Client: My target is the bacterial protein PtsH: MTDYKILSRTTTIKNALGMHARPAAMIAKLALNATAAIWIGDGENRADASSIIDMLSLGCPKGYEVTLEAENEADMPILDSIKDIIDKGFGENLDG

The starting antibody Fv is: VH: QVQLVQSGAEVKKPGASVKVSCKASGYTSTAQNIHWVRQAPGQGLEWMGYINPQRGTTKYAQNFQDRVTMTRDTSISTAYMELSRLRSDDTAVYYCAREGRGLQFSRFLEYWGQGTTVTVSS VL: DIVMSQSPSSLSASVGDRVTITCKSSQSIYDSERKRNALAWYQQKPGKSPKLLIYWASNRASGVPDRFSGSGSGTDFTLTISSLQPEDFATYYCQQSLQSVTFGQGTKLEIK

Predicted structure:
């Protein structure tokens, strides 16, 4: 079987405060280690995951579905790490 | 208001190289990839690859990988495509194209340059 | 590479006709993470650059008239022009974006 590598993942914002400066900084630290760009977006917009300012402009509140996309297969471990911290609500309160 | 303006037509001999430029104007982001697509006379569109202008990273189509080099100069908002060891069947119009802004436009080519005719003949 | 095959290679139709162009991929181009098919349609008039018409199989790009619609899933896709206009004379290309980029060979539409 030819194995397709889908270089994207979807997840949902889980923390009560959503995408604010602290979550954006956590994502950017991981994304800066990538060999190519990693994108985070909501279908209508996209931000470079290494740019705190770009990510803040997305306005992703709790419950919002986001897509992560790598440009290079080698960066999938980093993309999966970003997904993991989002899935865990960035270590923040989930209920407000 | 995004415009992509390409360099002028080129006539080359077999074995030479050609370098085509693509200058972006308007409110463009360095985070949106620039693709190169060619079209031989009477033929369809053939994807050659892209460059990420922010990071300078590239992805090339397999059949061009050993002859194509894509670069950029962010200070003048310009991407370049260089094709080496030209053959007569490299005669084509070469287009640059930019992805749309949102993540939904990743690898969908919303903006196109006017095209650059490259003729390879002895 | 994912091969994109269009049919017909060319067709003639009259103003007001409903026109259907098909595109078949050599394997599924459904993106299971985004739950959408990675398929675009482009229009190219003679001597001009291509223009994006449809993305994600069915979404019209900005400024594209309502008479253009896209449908299909998996491997089989269709571009429909519901009421052909004189300015629709062009060559139409499908394109997959699931794995790099591949174009179909094109369908030339002549108004007659």
């Amino acid at each position: 079987m030819t194995d397709y590598k889908i270089l994207s993942r979807t997840t949902t914002i889980k923390n009560a405060l959503g995408m604010h400066a602290r979550p954006a900084a956590m994502i950017a630290k991981l994304a800066l280690n990538a060999t190519a760009a990693i994108w985070i977006g909501d279908g209508e917009n996209r931000a470079d995951a290494s740019s705190i300012i770009d990510m803040l402009s997305l306005g992703c509140p709790k419950g919002y579905e986001v897509t992560l996309e790598a440009e290079n297969e080698a960066d999938m471990p980093i993309l999966d790490s970003i997904k993991d911290i989002i899935d865990k609500g960035f270590g923040e309160n989930l209920d407000g | 208001q995004v415009q992509l303006v390409q360099s002028g037509a080129e006539v080359k001999k077999p074995g030479a190289s050609v370098k085509v430029s693509c200058k972006a104007s308007g409110y463009t982001s360095t985070a949106q990839n620039i693709h190169w697509v060619r079209q031989a006379p009477g033929q369809g569109l053939e994807w050659m690859g892209y460059i990420n202008p922010q990071r300078g990273t590239t992805k090339y189509a397999q059949n061009f990988q050993d002859r194509v080099t894509m670069t950029r100069d962010t200070s003048i908002s310009t991407a370049y495509m260089e094709l080496s060891r030209l053959r007569s069947d490299d005669t084509a119009v070469y287009y640059c194209a930019r992805e749309g802004r949102g993540l939904q436009f990743s690898r969908f080519l919303e903006y196109w340059g006017q095209g650059t005719t490259v003729t390879v003949s002895s | 590479d994912i091969v994109m095959s269009q049919s017909p290679s060319s067709l003639s139709a009259s103003v007001g006709d409903r026109v259907t162009i098909t595109c078949k991929s050599s394997q599924s181009i459904y993106d299971s993470e985004r739950k959408r098919n990675a398929l675009a349609w482009y229009q190219q008039k003679p001597g001009k650059s291509p223009k994006l018409l449809i993305y994600w199989a069915s979404n019209r790009a900005s400024g594209v008239p309502d008479r253009f619609s896209g449908s299909g899933s998996g491997t089989d896709f269709t571009l429909t022009i519901s009421s052909l206009q004189p300015e629709d004379f062009a060559t139409y290309y499908c394109q997959q974006s699931l794995q790099s980029v591949t174009f179909g060979q094109g369908t030339k539409l002549e108004i007659k």

How does it sit?

Consultant: Structures and outcomes here are all model predictions, untested by experiment. H: and L: mark the antibody's heavy and light chains, each numbered sequentially; unprefixed residues are the target's.

The Fv covers target strands and neighbouring loops. In CDR-H3, H:L103 lies against W39, I40, G41, R46 and T67, while H:E99 forms a salt bridge with R46. E69 pairs with H:R107 and L:R34 and hydrogen-bonds to H:S106. CDR-H1 meets W39 and E71, CDR-H2 the loop around A36, CDR-L1 the stretch from I6 to T10, and CDR-L3 reaches Y4.

Client: L:E33 rests against I6, S8 and R9 and hydrogen-bonds to the T10 backbone. What does L:E33D do?

Consultant: It ranks worse than the start, which remains the current lead. No reliable pose emerges. Aspartate keeps the charge but is a carbon shorter, so reach along this strand may matter.

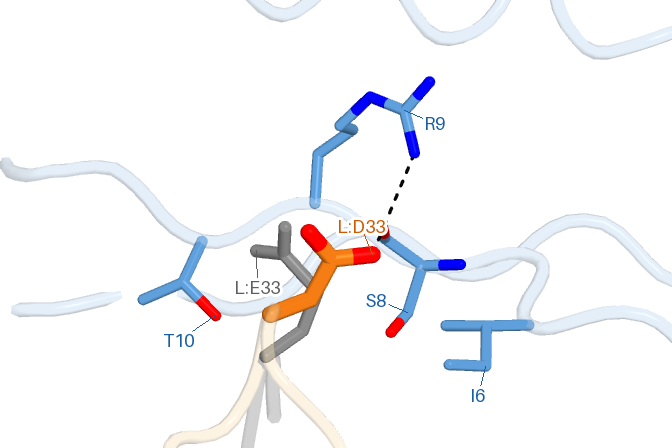
L:E33D, with the old side chain gray, the new one orange, and target residues I6, S8, R9 and T10 blue. Each close-up shows one of several predicted models, with close polar atoms joined by dashes; the discussion ignores those that don't recur across predictions.

Client: H:N33, in CDR-H1, hydrogen-bonds to E71. How about H:N33Y?

Consultant: That mutant underperforms in silico. Its placement is uncertain, but an aromatic ring may be too bulky for the space beside W39 and E71.

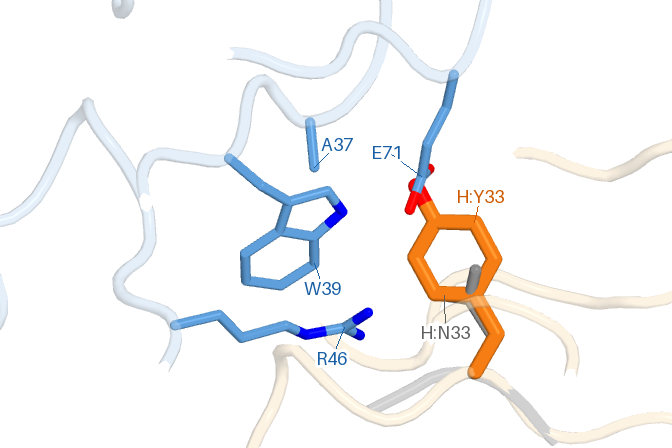
H:N33Y laid onto the earlier pose, near A37, W39, R46 and E71.

Client: And H:L103P, at the leucine lying across W39, I40, G41, R46 and T67?

Consultant: It is predicted to impair binding. There is no dependable pose to inspect. Proline probably covers less of this patch than leucine, and it also constrains the loop and removes a backbone hydrogen-bond donor.

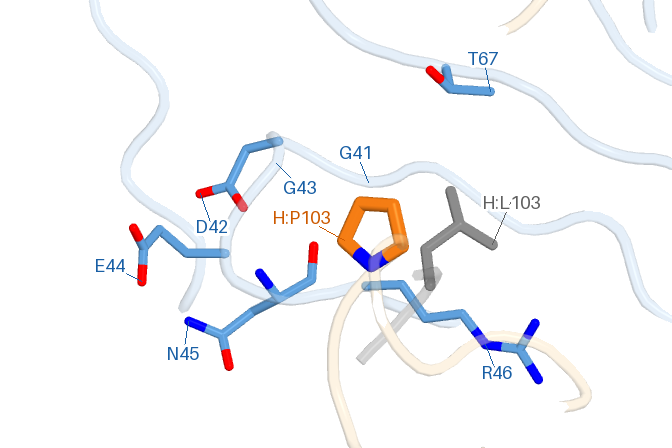
H:L103P with target residues G41 through R46 and T67.

Client: In the same loop, H:R101 grazes R46, while H:Q104 sits against G43 and hydrogen-bonds to its backbone and to E44. What about H:R101P + H:Q104V?

Consultant: The pair ranks worse, and its contacts are unresolved. Valine cannot make glutamine's side-chain hydrogen bonds, and proline may distort the loop, but neither edit can be singled out.

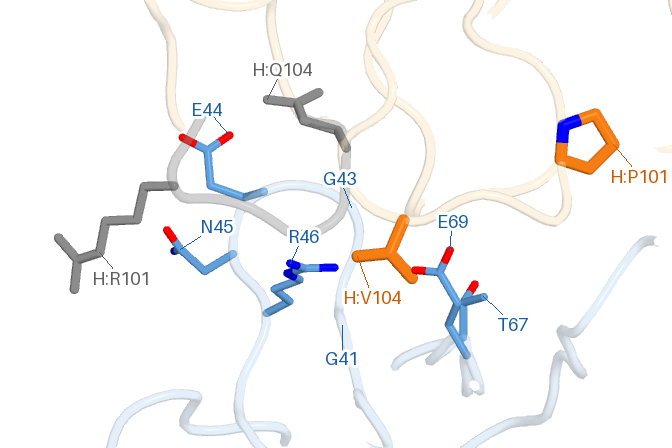
H:R101P + H:Q104V near G43, E44, N45 and R46.

Client: H:T57, in CDR-H2, leans on A36. How does H:T57L fare?

Consultant: It underperforms the current lead in silico, with no well-defined pose. A small polar residue may suit this spot near the acidic E71 better than a larger hydrophobic one.

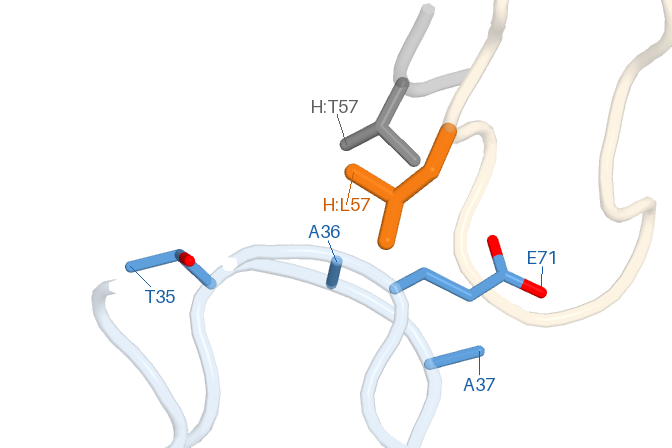
H:T57L beside T35, A36, A37 and E71.

Client: L:Q99, in CDR-L3, only brushes Y4. What happens with L:Q99G?

Consultant: This mutant ranks better and becomes the current lead. Glycine makes no lasting target contact, and H:Q104 loses its hydrogen bond to E44, so the contacts do not explain the gain. Less bulk might help the loop settle.

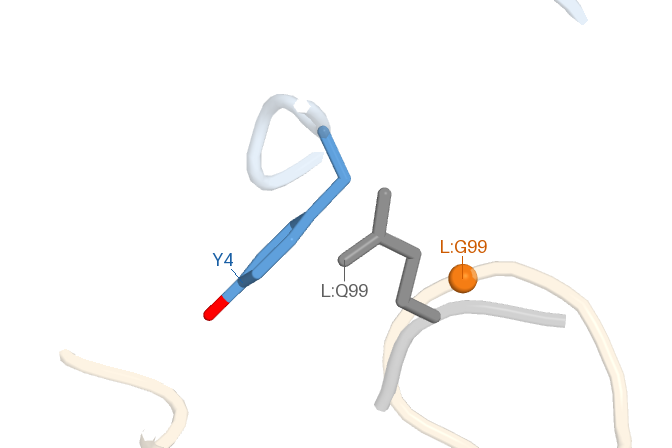
L:Q99G beside Y4.

Client: L:R34, in CDR-L1, has a salt bridge with E69. What does L:R34L do?

Consultant: It ranks far worse and cannot be placed with confidence. Leucine cannot pair with a carboxylate, so the likely cost is leaving E69 short of a positive partner.

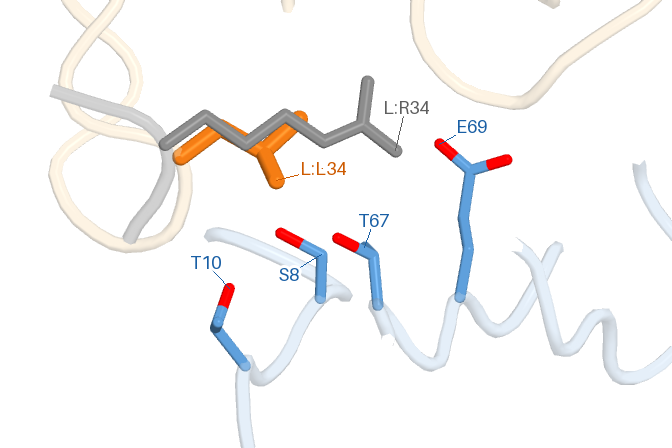
L:R34L laid onto the earlier pose, near S8, T10, T67 and E69.

Client: Back at L:E33, which contacts I6, S8, R9 and the T10 backbone, what about L:E33W?

Consultant: Tryptophan is predicted to impair binding severely, and no trustworthy pose results. Taken with aspartate, this suggests that the site prefers glutamate's combination of length, flexibility and a charged tip.

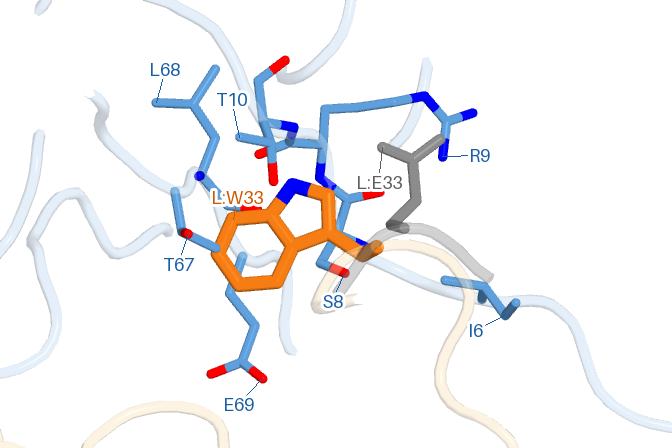
L:E33W laid onto the earlier pose, with I6, S8, R9, T10 and E69.

Client: And H:N33L, replacing the asparagine that hydrogen-bonds to E71?

Consultant: It outperforms the current lead in silico and is carried forward with L:Q99G. Leucine only skims W39 and E71, but its neighbours shift. H:N52 now rests against E71, and both it and H:T57 hydrogen-bond to that glutamate. H:Y50 loses its packing on E71, and H:R55 its bond to the A34 backbone. Leucine may fit where tyrosine does not, letting CDR-H2 take over E71.

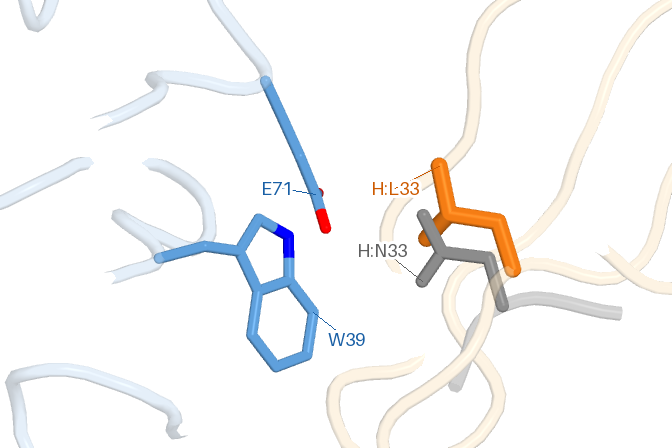
H:N33L beside W39 and E71.

Client: L:R34 pairs with E69, while L:A38, also in CDR-L1, has no stable target contact. What about L:R34L + L:A38R?

Consultant: Together they are predicted to improve binding, and both join the current lead. L:R38 forms a salt bridge with E69 and a hydrogen bond to S8, while L:L34 packs against S8. H:R101 also gains a bond to the E44 backbone. Since L:R34L alone ranks far worse in an earlier lead, the new arginine probably compensates by supplying the charge from another position.

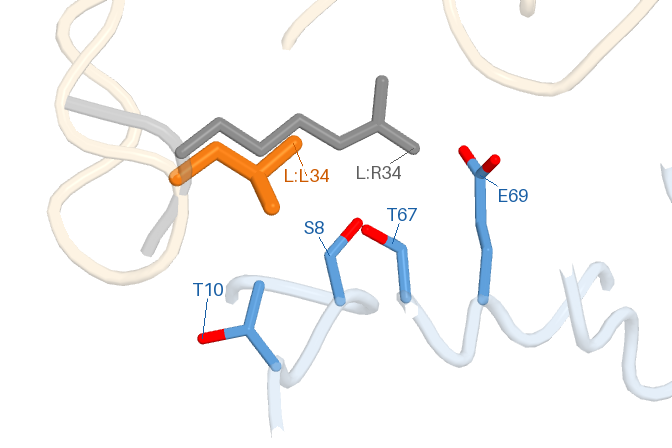
L:R34L with S8, T10, T67 and E69.

Client: L:D31, in that same loop, sits against I6. How does L:D31I do?

Consultant: It underperforms in silico by a wide margin. Isoleucine still meets I6, and H:A31 gains contact with R46. However, S8 loses its packing with L:E33 and its hydrogen bond with L:R38, and H:R55 loses a bond to the A36 backbone. Aspartate may help position CDR-L1 over S8, a role that matching I6 with another hydrophobic residue would not fill.

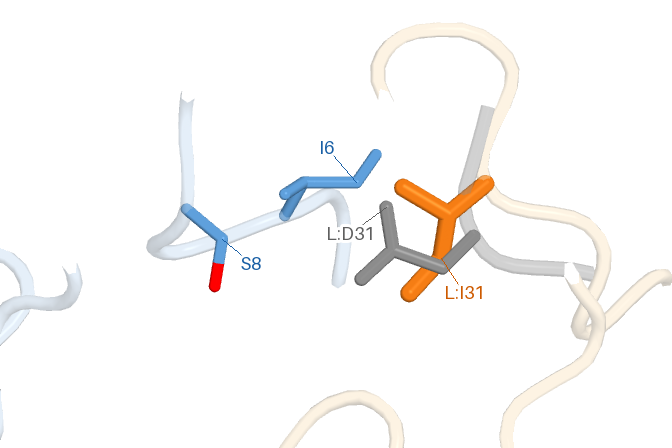
L:D31I beside I6 and S8.

Client: H:N52 now rests against E71 and hydrogen-bonds to it. What about H:N52R?

Consultant: That ranks far worse, leaving no convincing pose. Although arginine complements E71 in charge, it may be too long for the space asparagine occupies.

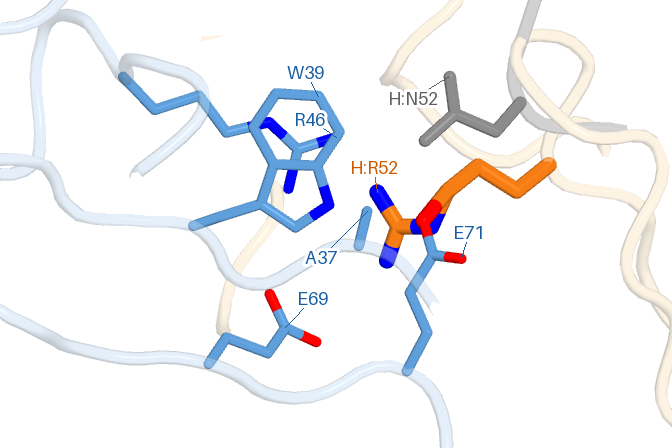
H:N52R near A37, W39, R46, E69 and E71.

Client: H:L103 covers the W39 patch and shares a backbone hydrogen bond with D42, and H:Q104 touches G43 and bonds to its backbone. What does H:L103P + H:Q104V do?

Consultant: It is predicted to impair binding greatly. Proline makes no persistent contact, while valine lies along G43 to R46 and H:F105 moves onto W39, R46 and T67. The hydrogen bonds from H:R101 to E44 and H:S106 to E69 disappear, as does H:R55 packing on A36. The rearranged loop seems a poor substitute, consistent with H:L103P alone, though valine's share is unknown.

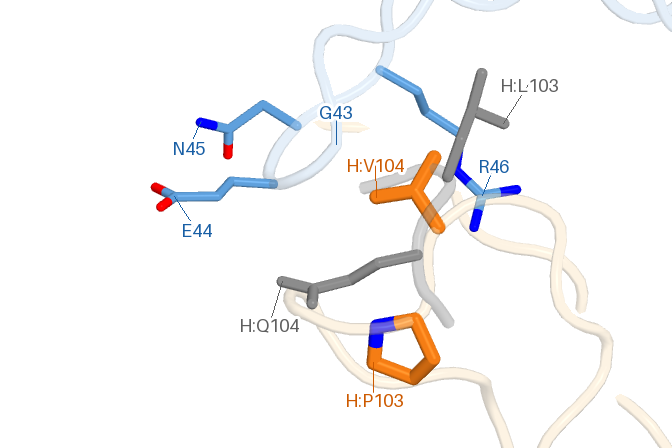
H:L103P + H:Q104V near G43 through R46, with the old binder laid onto the new pose.

Client: In the current lead, L:G99 just grazes Y4. And L:G99A?

Consultant: It ranks about the same, so glycine stays. Alanine packs against Y4 and L:D31 gains a hydrogen bond to S8, while H:R101 loses its bond to the E44 backbone. These changes may cancel, and either small residue appears acceptable.

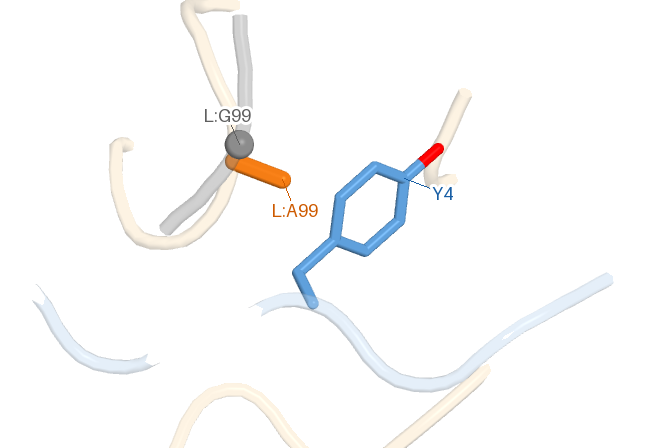
L:G99A beside Y4.

Client: H:S106 hydrogen-bonds to E69, and L:R38 engages both E69 and S8. How about H:S106Y + L:R38Q?

Consultant: This mutant underperforms in silico. Neither new residue keeps hold of the target. H:Q54 picks up W39, H:Q104 meets R46 and H:R101 forms a salt bridge with E44, but H:R55 lets go of A36 and H:L103 of G41. Stripping partners from E69 is a plausible cause, though the edits cannot be separated.

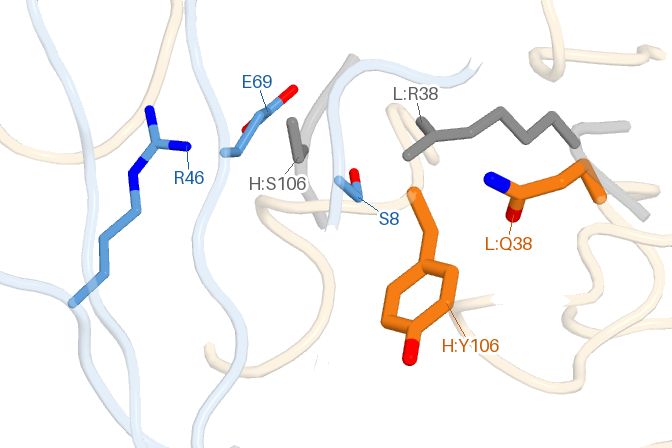
H:S106Y + L:R38Q with S8, R46 and E69.

Client: H:G102, in CDR-H3, skims the stretch from D42 to R46, and L:Q27, in CDR-L1, brushes D3 and Y4. How does H:G102E + L:Q27K fare?

Consultant: It ranks far worse than the current lead. Glutamate only grazes G43, and lysine Y4. H:N52 and H:F105 gain contact with W39, and H:Q104 bonds to the N45 backbone, but the salt bridge between H:E99 and R46 is lost, along with H:R55 packing on A36 and H:L103 on G41. Glutamate may crowd the loop and repel the acidic D42 and E44, though the lysine could also contribute.

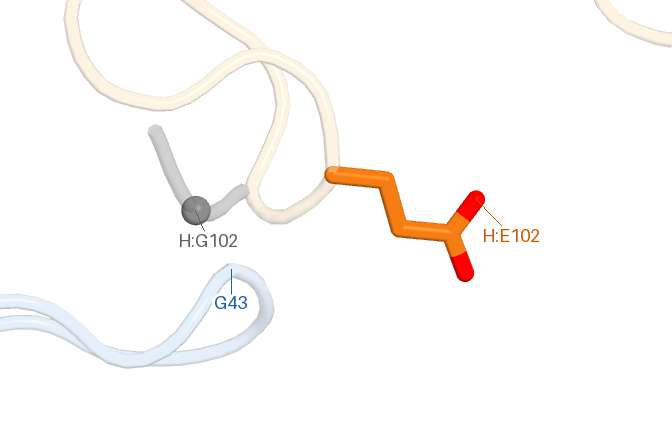
H:G102E beside G43, with the old binder laid onto the new pose.

Client: What about H:N52Y, at the asparagine that packs against and bonds to E71?

Consultant: It is predicted to impair binding. Tyrosine lies against A37, W39 and D48 and hydrogen-bonds to D48. H:Q32 gains a bond to R46, H:Y50 gains one to E71, and H:L33 settles against W39. Meanwhile, H:T57 loses its bond to E71, and H:R55 loses a salt bridge with D48 and a bond to S50. The added contacts apparently do not repay the disruption of CDR-H2's polar network.

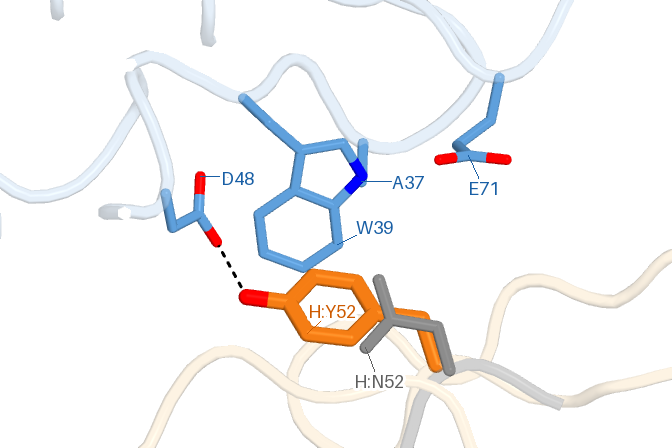
H:N52Y with A37, W39, D48 and E71.

Client: Which design ranks best overall?

Consultant: The one carrying H:N33L + L:R34L + L:A38R + L:Q99G. It ranks far better than the start, and its interface is predicted with moderate confidence. Its sequences are: VH: QVQLVQSGAEVKKPGASVKVSCKASGYTSTAQLIHWVRQAPGQGLEWMGYINPQRGTTKYAQNFQDRVTMTRDTSISTAYMELSRLRSDDTAVYYCAREGRGLQFSRFLEYWGQGTTVTVSS VL: DIVMSQSPSSLSASVGDRVTITCKSSQSIYDSELKRNRLAWYQQKPGKSPKLLIYWASNRASGVPDRFSGSGSGTDFTLTISSLQPEDFATYYCQQSLGSVTFGQGTKLEIK

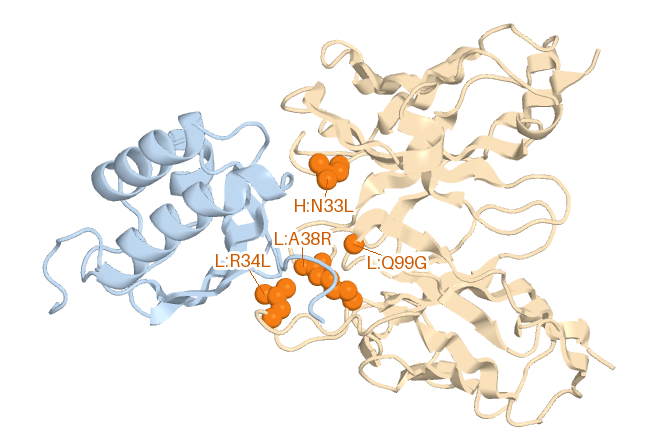
The whole final complex, with the target pale blue, the binder pale orange, and the side chains that differ from the start as orange spheres.

Client: So what does this target want from a binder?

Consultant: The predictions favor a hydrophobic anchor surrounded by well-placed polar partners. H:L103 covers the W39 patch, with H:E99 pairing with R46 beside it. E69 takes a positive charge from CDR-L1, best supplied by L:R38 alongside L:L34, and a hydrogen bond from H:S106. E71 suits the compact polar H:N52 and H:T57, with H:L33 nearby, while H:R55 reaches A36, D48 and S50. Along I6 to R9, the acidic L:D31 and L:E33 are preferred, and near Y4 a small residue such as L:G99 or L:A99.

They disfavor proline in place of the anchor, removing the light chain's charge at E69 without replacing it, and bulky replacements for H:N52 or H:T57. Tyrosine in place of H:N33, isoleucine in place of L:D31, and a shorter or aromatic substitute for L:E33 are also worth avoiding. New contacts seem to count for little when they displace the existing polar network.